# Editing a nanobody against an I36 peptidase inhibitor

A site that mixes aromatic rings with charged groups poses a chemical problem: a binder must cover the rings without leaving nearby polar groups short of partners. Here the site belongs to a family I36 peptidase inhibitor from Bifidobacterium leontopitheci, possibly one domain of the protein, and the binder is a nanobody. All structures and effects are predicted, and none rests on measurement.

Target: MNVKRIKTLTTTLLAVVCISSFTVPSAMATAPPGVSPASVTIAPTRGCTDDNAGCWYGHTAQGDMQFSAGDIYSGTWAARGWYTSGNRWGRVGYVFNGRSYERGPVGAYDVIKPPEGTVTGKMVERR

Starting nanobody: QVQLVESGGGSVQAGGSLRLSCAASGVTSSIISIGWFRQAPGKQREFVAAIFSRSGKTYYADSVKGRFTITRDNAKNTMYLQMDSLKPEDTAVYYCNAFTRDSSGDKYDYWGQGTQVTVSS

In silico complex, binder last:
Amino acid sequence: MNVKRIKTLTTTLLAVVCISSFTVPSAMATAPPGVSPASVTIAPTRGCTDDNAGCWYGHTAQGDMQFSAGDIYSGTWAARGWYTSGNRWGRVGYVFNGRSYERGPVGAYDVIKPPEGTVTGKMVERR
Amino acid sequence: QVQLVESGGGSVQAGGSLRLSCAASGVTSSIISIGWFRQAPGKQREFVAAIFSRSGKTYYADSVKGRFTITRDNAKNTMYLQMDSLKPEDTAVYYCNAFTRDSSGDKYDYWGQGTQVTVSS
Repeated sequence: MNVKRIKTLTTTLLAVVCISSFTVPSAMATAPPGVSPASVTIAPTRGCTDDNAGCWYGHTAQGDMQFSAGDIYSGTWAARGWYTSGNRWGRVGYVFNGRSYERGPVGAYDVIKPPEGTVTGKMVERR
Repeated sequence: QVQLVESGGGSVQAGGSLRLSCAASGVTSSIISIGWFRQAPGKQREFVAAIFSRSGKTYYADSVKGRFTITRDNAKNTMYLQMDSLKPEDTAVYYCNAFTRDSSGDKYDYWGQGTQVTVSS
């Protein structure tokens, strides 16, 4: 049995995470349709139903988060597990035990597996 | 417990064809996707083709669209990659892959041992 390991990136995400440490609450829980104060901030949706979207898996299917746009998402998303990239190059940023990490990139239809297990998601980049 | 076994690799001349097979056994969790990746020496692994179980849809890397066809025989628990119009740049080790989710929501990523495909000009 072979298990493909996701390449681990160094902690060079620190500066990006600091600038992208958006205090904006999760749009999935409370956000009305797509209007924001300064600029359009894209947000994930709940549930992964599109094979071509990025999916950051939660503990249950209700906790899965779908990232459809080809862009950079910033947020705070609890209880994130594995990320699948869909039809785009993908990279993720997260916090675990107070430290910031960046994993990937991976190409299309591939998986990023945070070695820490369950993490707090902060960034998804899709190209 | 889960095993993926590739076969059908080999050497062909450019313009030729090969058919890869991936036999799956021991799968007790739900398949999200099953497909093929490849890796040439000194290069990163790259996606080739996949079937997603929920939609039944197939997806291909741009470099192989129109030349490769992925199919699945559920009765045999076997997936196939028909590779036509082969080019030297298709030379790589081809890996079968399955991504699954069990009833508890846990995810698993299974890989075969790989089968060599060599395309000479």

Numbering is sequential along each chain, not by an antibody scheme. Each round edits the reference, meaning the best design up to that point.

## CDR2 and the end of CDR3

Round 1 combines Y59W in CDR2 with D109E in CDR3. Binder Y59 hydrogen-bonds to target D51 and rests against target D51, N52 and Y109. Binder D109 lies against target W82 and forms a salt bridge with target K113. Should both edits be adopted, the target is predicted to be held far more weakly. No reliable complex emerges. Losing the tyrosine hydroxyl or lengthening the acid could each be responsible.

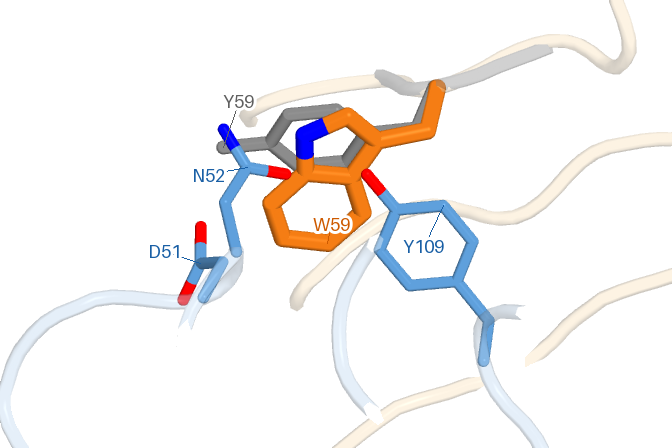
Y59W, overlaid on the earlier pose near target D51, N52 and Y109, with the old side chain gray, the new one orange and target residues blue. Only one of the repeated predictions is pictured each time, with dashes for its possible hydrogen bonds; the text goes by what most predictions agree on, which may be fewer bonds.

Round 2 makes S55K in CDR2, where the serine hydrogen-bonds to target D51. The computed result is much weaker binding, with no dependable placement of the nanobody. Lysine complements the aspartate's charge, but is probably too long to replace a close hydroxyl contact.

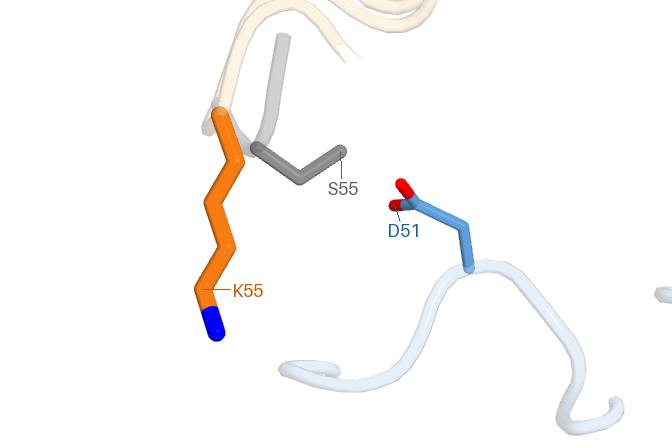
S55K beside target D51.

Round 3 makes D109N alone, changing the binder residue that meets target W82 and K113. Against the target, this variant is predicted to perform far worse than the reference. Its binding geometry is uncertain. Asparagine keeps the shape but drops the charge, suggesting that the starting design depends on the salt bridge.

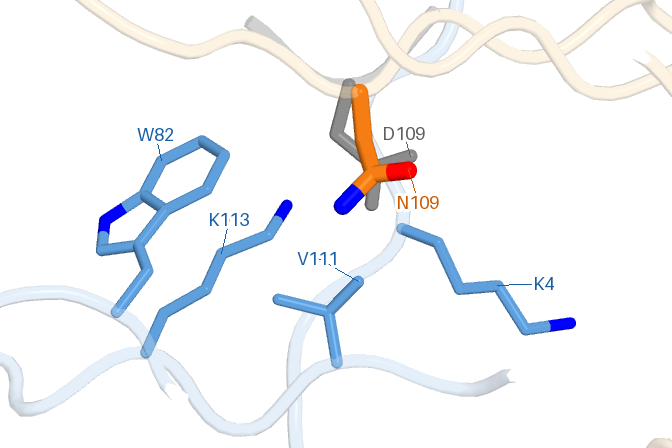
D109N, overlaid on the earlier pose near target W82, V111 and K113.

## CDR1 and CDR3 around target Y57 and W82

Round 4 makes I32L in CDR1, where the isoleucine touches target Y57. With this edit, predicted binding goes down sharply, and the complex cannot be modelled with confidence. The two residues are equal in size, so the position of the branch may matter.

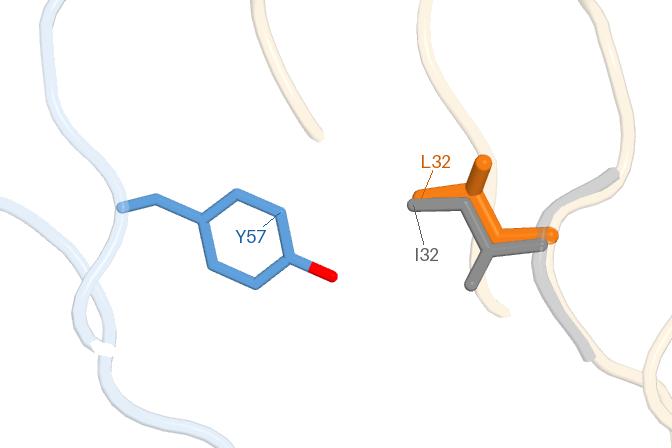
I32L, overlaid on the earlier pose beside target Y57.

Round 5 pairs G105N with D109M, both in CDR3. Binder G105 only grazes target H59, while binder D109 still engages target W82 and K113. Predicted affinity increases, and this variant becomes the reference. Binder N105 hydrogen-bonds to the backbone of target H59 and touches target T60, and binder M109 lies against target W82 and V111. The nanobody repositions, and its I32 leaves target Y57. The new polar and nonpolar contacts plausibly outweigh the lost salt bridge, though neither edit can be credited alone.

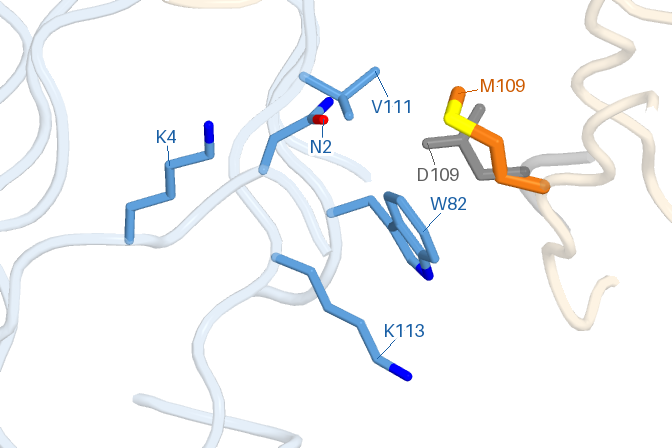
D109M near target W82, V111 and K113.

Round 6 makes S104P at a CDR3 position with no lasting target contact. With proline in place, the binder is predicted to underperform the reference by a wide margin. The proline has no lasting contact either, but the binder moves. Its I32 regains target Y57, while its N105 loses target H59 and T60 and its K107 loses target W82. Proline's backbone constraint likely reshapes the loop.

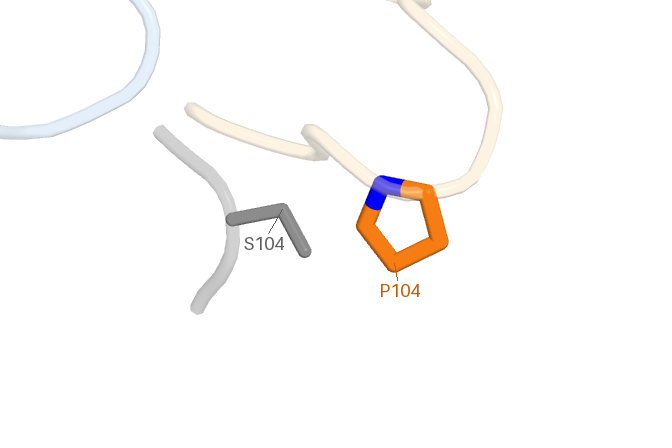
S104P, with the old binder overlaid on the new pose and no target residue near enough to draw.

Round 7 combines K107W and M109T in CDR3. Binder K107 lies along target Y57 and W82, and binder M109 touches target W82 and V111. Should the pair be adopted, the expected hold on the target is much weaker. In an altered pose, the tryptophan reaches target Y57, G58, G81 and W82, and the threonine keeps only W82. Binder I32 returns to target Y57 and binder R101 bonds to the target backbone at G58 and T60, but binder N105 slips off T60. Contacts are mostly gained, so they do not explain the decline.

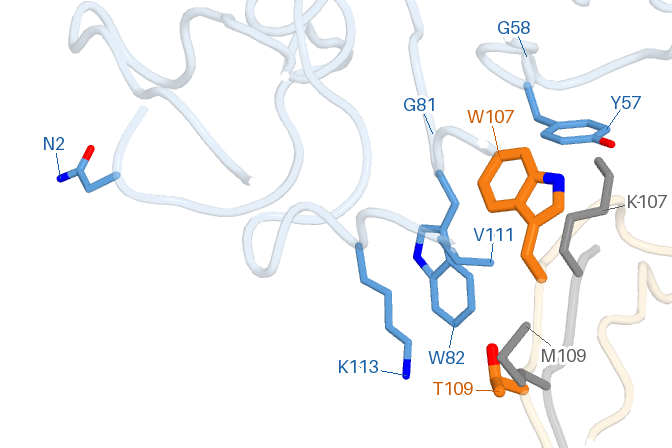
K107W and M109T near target Y57, G58, G81, W82 and V111.

## The target's D51 loop and aromatic patch

Round 8 pairs S55N with Y59W. Both original binder residues hydrogen-bond to target D51, and the tyrosine also touches target N52 and Y109. The calculation gives far weaker binding and no trustworthy arrangement of the chains. Removing both hydroxyls may leave the aspartate poorly partnered, although the edits' separate effects are unknown.

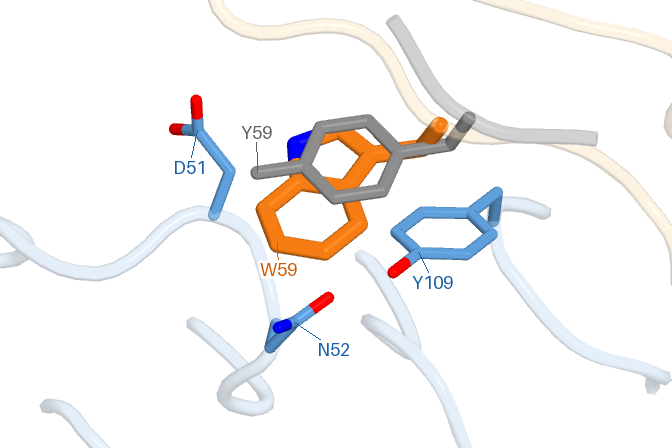
Y59W near target D51, N52 and Y109.

Round 9 makes K107L, replacing the binder lysine that runs along target Y57 and W82. This variant is predicted to perform better than the reference and takes its place. Leucine keeps both aromatic contacts. As the binder resettles, its I32 recovers target Y57 and its R101 hydrogen-bonds to the backbone of target G58. A compact, uncharged side chain probably fits these rings better than lysine does.

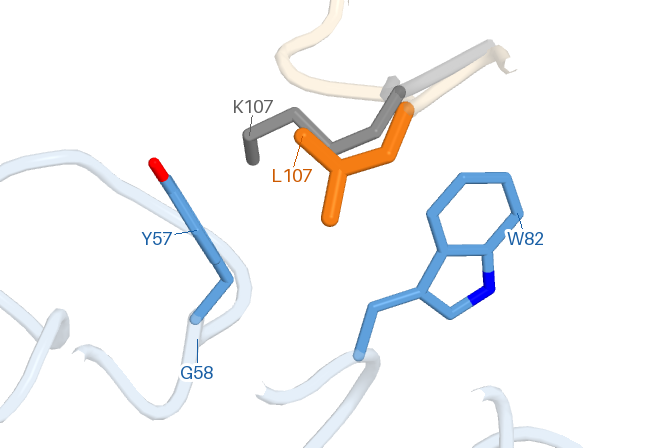
K107L near target Y57, G58 and W82.

Round 10 combines K57N and Y59V in CDR2. Binder K57 merely brushes target D51, whereas binder Y59 bonds to it and touches target N52 and Y109. If both edits are made, predicted binding stays about level, and the reference is retained. The valine contacts only target Y109, while the asparagine now hydrogen-bonds to target D51. That bond may compensate for the one the tyrosine supplied.

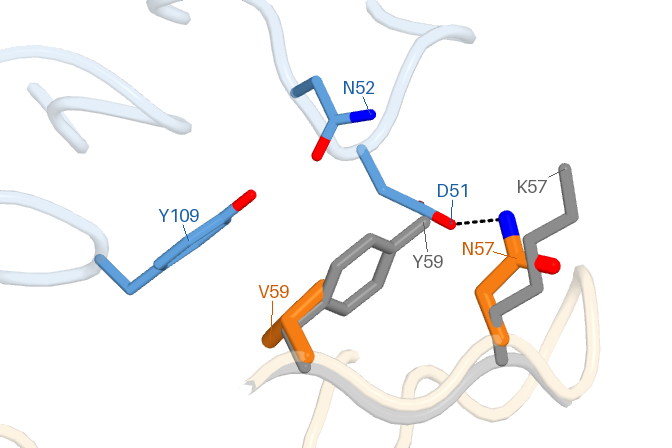
Y59V and K57N near target D51, N52 and Y109.

Round 11 pairs L107T with Y108V in CDR3. Binder L107 touches target Y57 and W82, and binder Y108 has only marginal contact with W82. Predicted affinity decreases steeply. Both replacements keep the same partners, so the contacts offer no explanation. Threonine may cover the rings less well, or the tyrosine may have supported the loop.

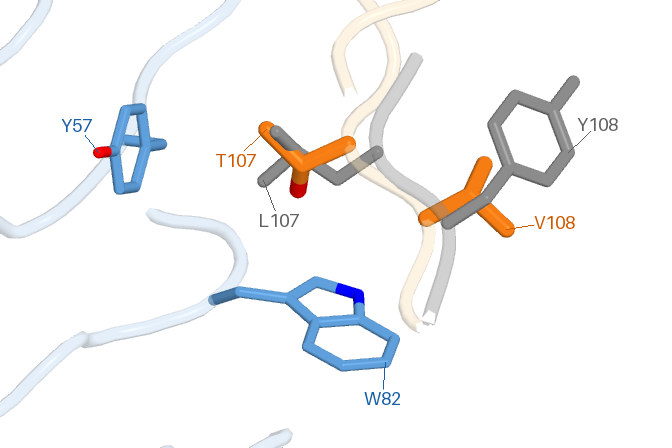
L107T and Y108V near target Y57 and W82.

Round 12 makes S33Q in CDR1, where the serine has no persistent target contact. With glutamine in place, the binder roughly matches the reference in predicted binding, and the edit is not carried forward. The glutamine hydrogen-bonds to the backbone of target Y109. That gain may only repay the cost of ordering and desolvating a flexible side chain.

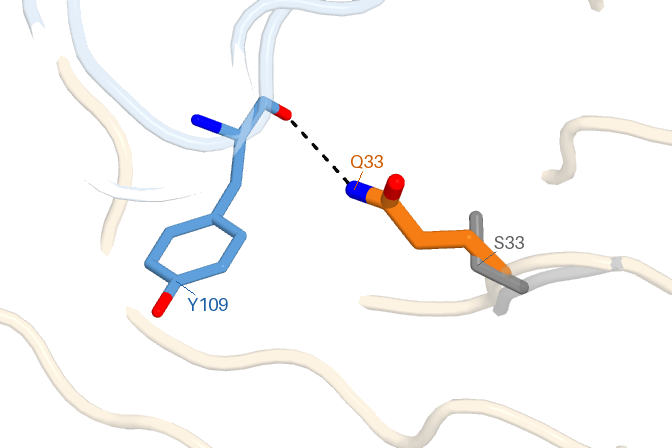
S33Q beside target Y109.

Round 13 makes L107F, again at the binder leucine against target Y57 and W82. Should it be adopted, the target is predicted to be held much less tightly. Phenylalanine keeps target Y57 but loses W82, and binder R101 loses its bond to target G58. A rigid ring appears unable to reach both aromatics as leucine does.

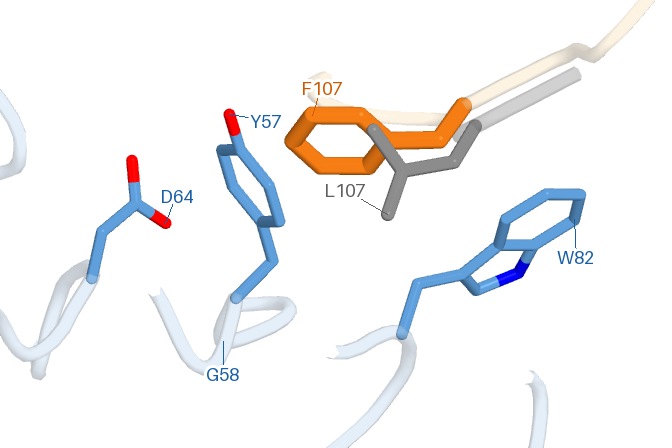
L107F near target Y57, G58, D64 and W82.

## CDR3 and CDR2 from target W82 to D51

Round 14 makes M109N, where the binder methionine touches target W82 and V111. Computed binding is tighter, and the variant becomes the reference. Asparagine keeps target W82, and binder F99 now reaches target V111, perhaps using room the methionine vacates. Asparagine at this position was strongly unfavorable in round 3, but there it replaced a salt bridge in a binder lacking N105 and L107. Its value evidently depends on context.

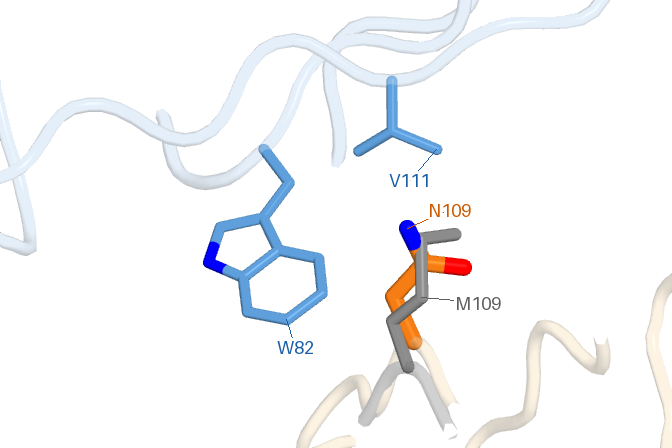
M109N near target W82 and V111.

Round 15 makes R101Y in CDR3. The arginine lies against target Y57, bonds to the backbone of target G58 and forms a salt bridge with target D64. The variant is predicted to perform far worse than the reference, and no convincing bound structure is found. Tyrosine could meet a ring but cannot supply the positive charge, which is the likely deficit.

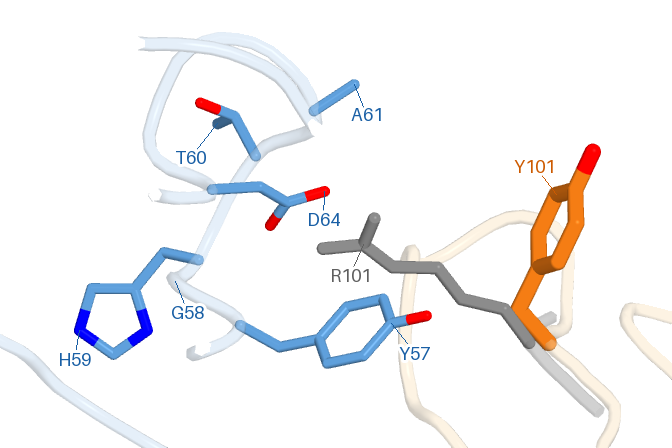
R101Y, overlaid on the earlier pose near target Y57, G58 and D64.

Round 16 combines Y59W with L107E. Binder Y59 contacts target D51, N52 and Y109, and binder L107 covers target Y57 and W82. With both edits, predicted binding falls heavily and the docking is unresolved. A carboxylate probably suits the aromatic patch poorly. Y59W accompanies a large loss each time it appears, but it is never tested alone.

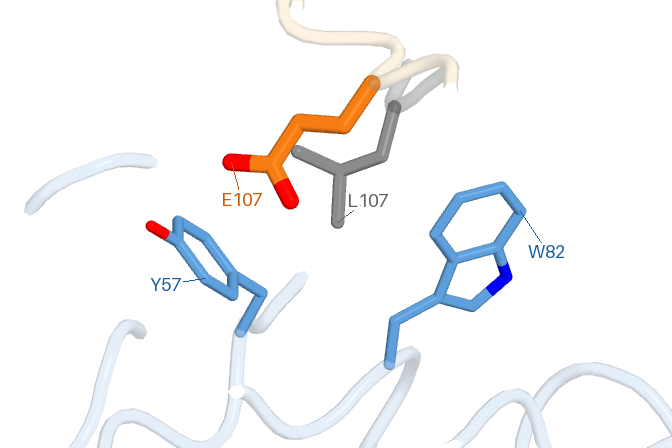
L107E, overlaid on the earlier pose near target Y57 and W82.

Round 17 makes Y59M alone, replacing the binder tyrosine that bonds to target D51 and touches target N52 and Y109. Predicted affinity decreases greatly, and the model settles on no reliable complex. Methionine cannot donate the hydrogen bond and, unlike the valine of round 10, has no asparagine at binder position 57 to compensate.

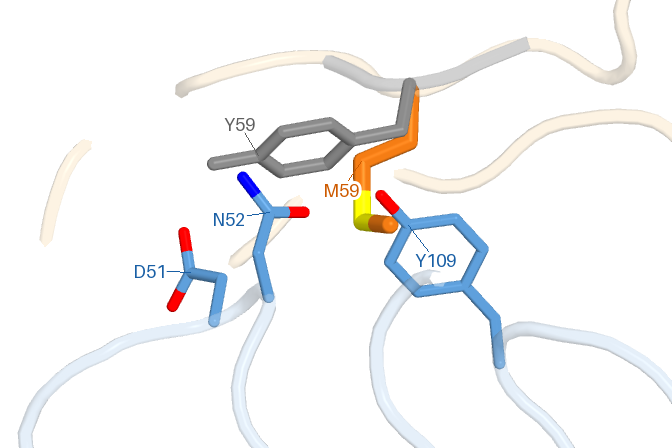
Y59M, overlaid on the earlier pose near target D51, N52 and Y109.

## The interface as a whole

The best design is that of round 14, which differs from the start by G105N, K107L and D109N. It is predicted to bind far better than the starting nanobody, with a confidently modelled interface.

Final nanobody: QVQLVESGGGSVQAGGSLRLSCAASGVTSSIISIGWFRQAPGKQREFVAAIFSRSGKTYYADSVKGRFTITRDNAKNTMYLQMDSLKPEDTAVYYCNAFTRDSSNDLYNYWGQGTQVTVSS

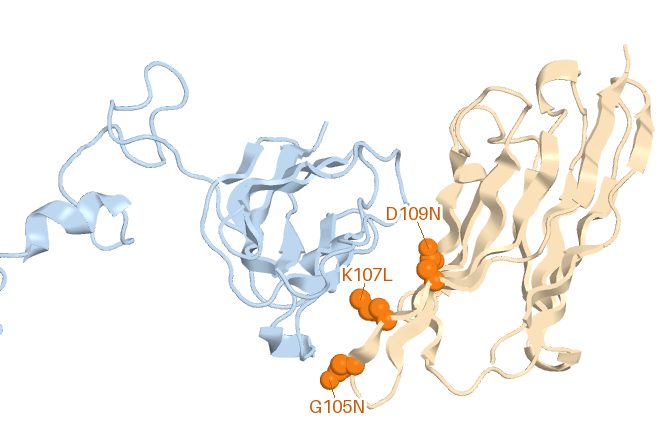
The final complex, with the target pale blue, the binder pale orange and the side chains that differ from the start as orange spheres.

At target Y57 and W82, the predictions favor well-fitted nonpolar side chains: binder I32 against Y57, and binder F99 and L107 against both rings. Beside them, the favored design has binder R101 paired with target D64, N105 bonded to the backbone of target H59, and a small, neutral N109 at target W82, a residue that helps only in the edited loop.

At target D51, the predictions favor neutral hydrogen-bond donors: binder S55 and Y59, with N57 a possible substitute when position 59 is valine. Binder F47, F52 and Y59 cover target Y109, and binder F37 meets target D110.

The predictions argue against leucine at binder position 32, lysine at 55, tyrosine at 101, proline at 104 and aromatic rings at 107, and against removing a donor to target D51 without supplying another.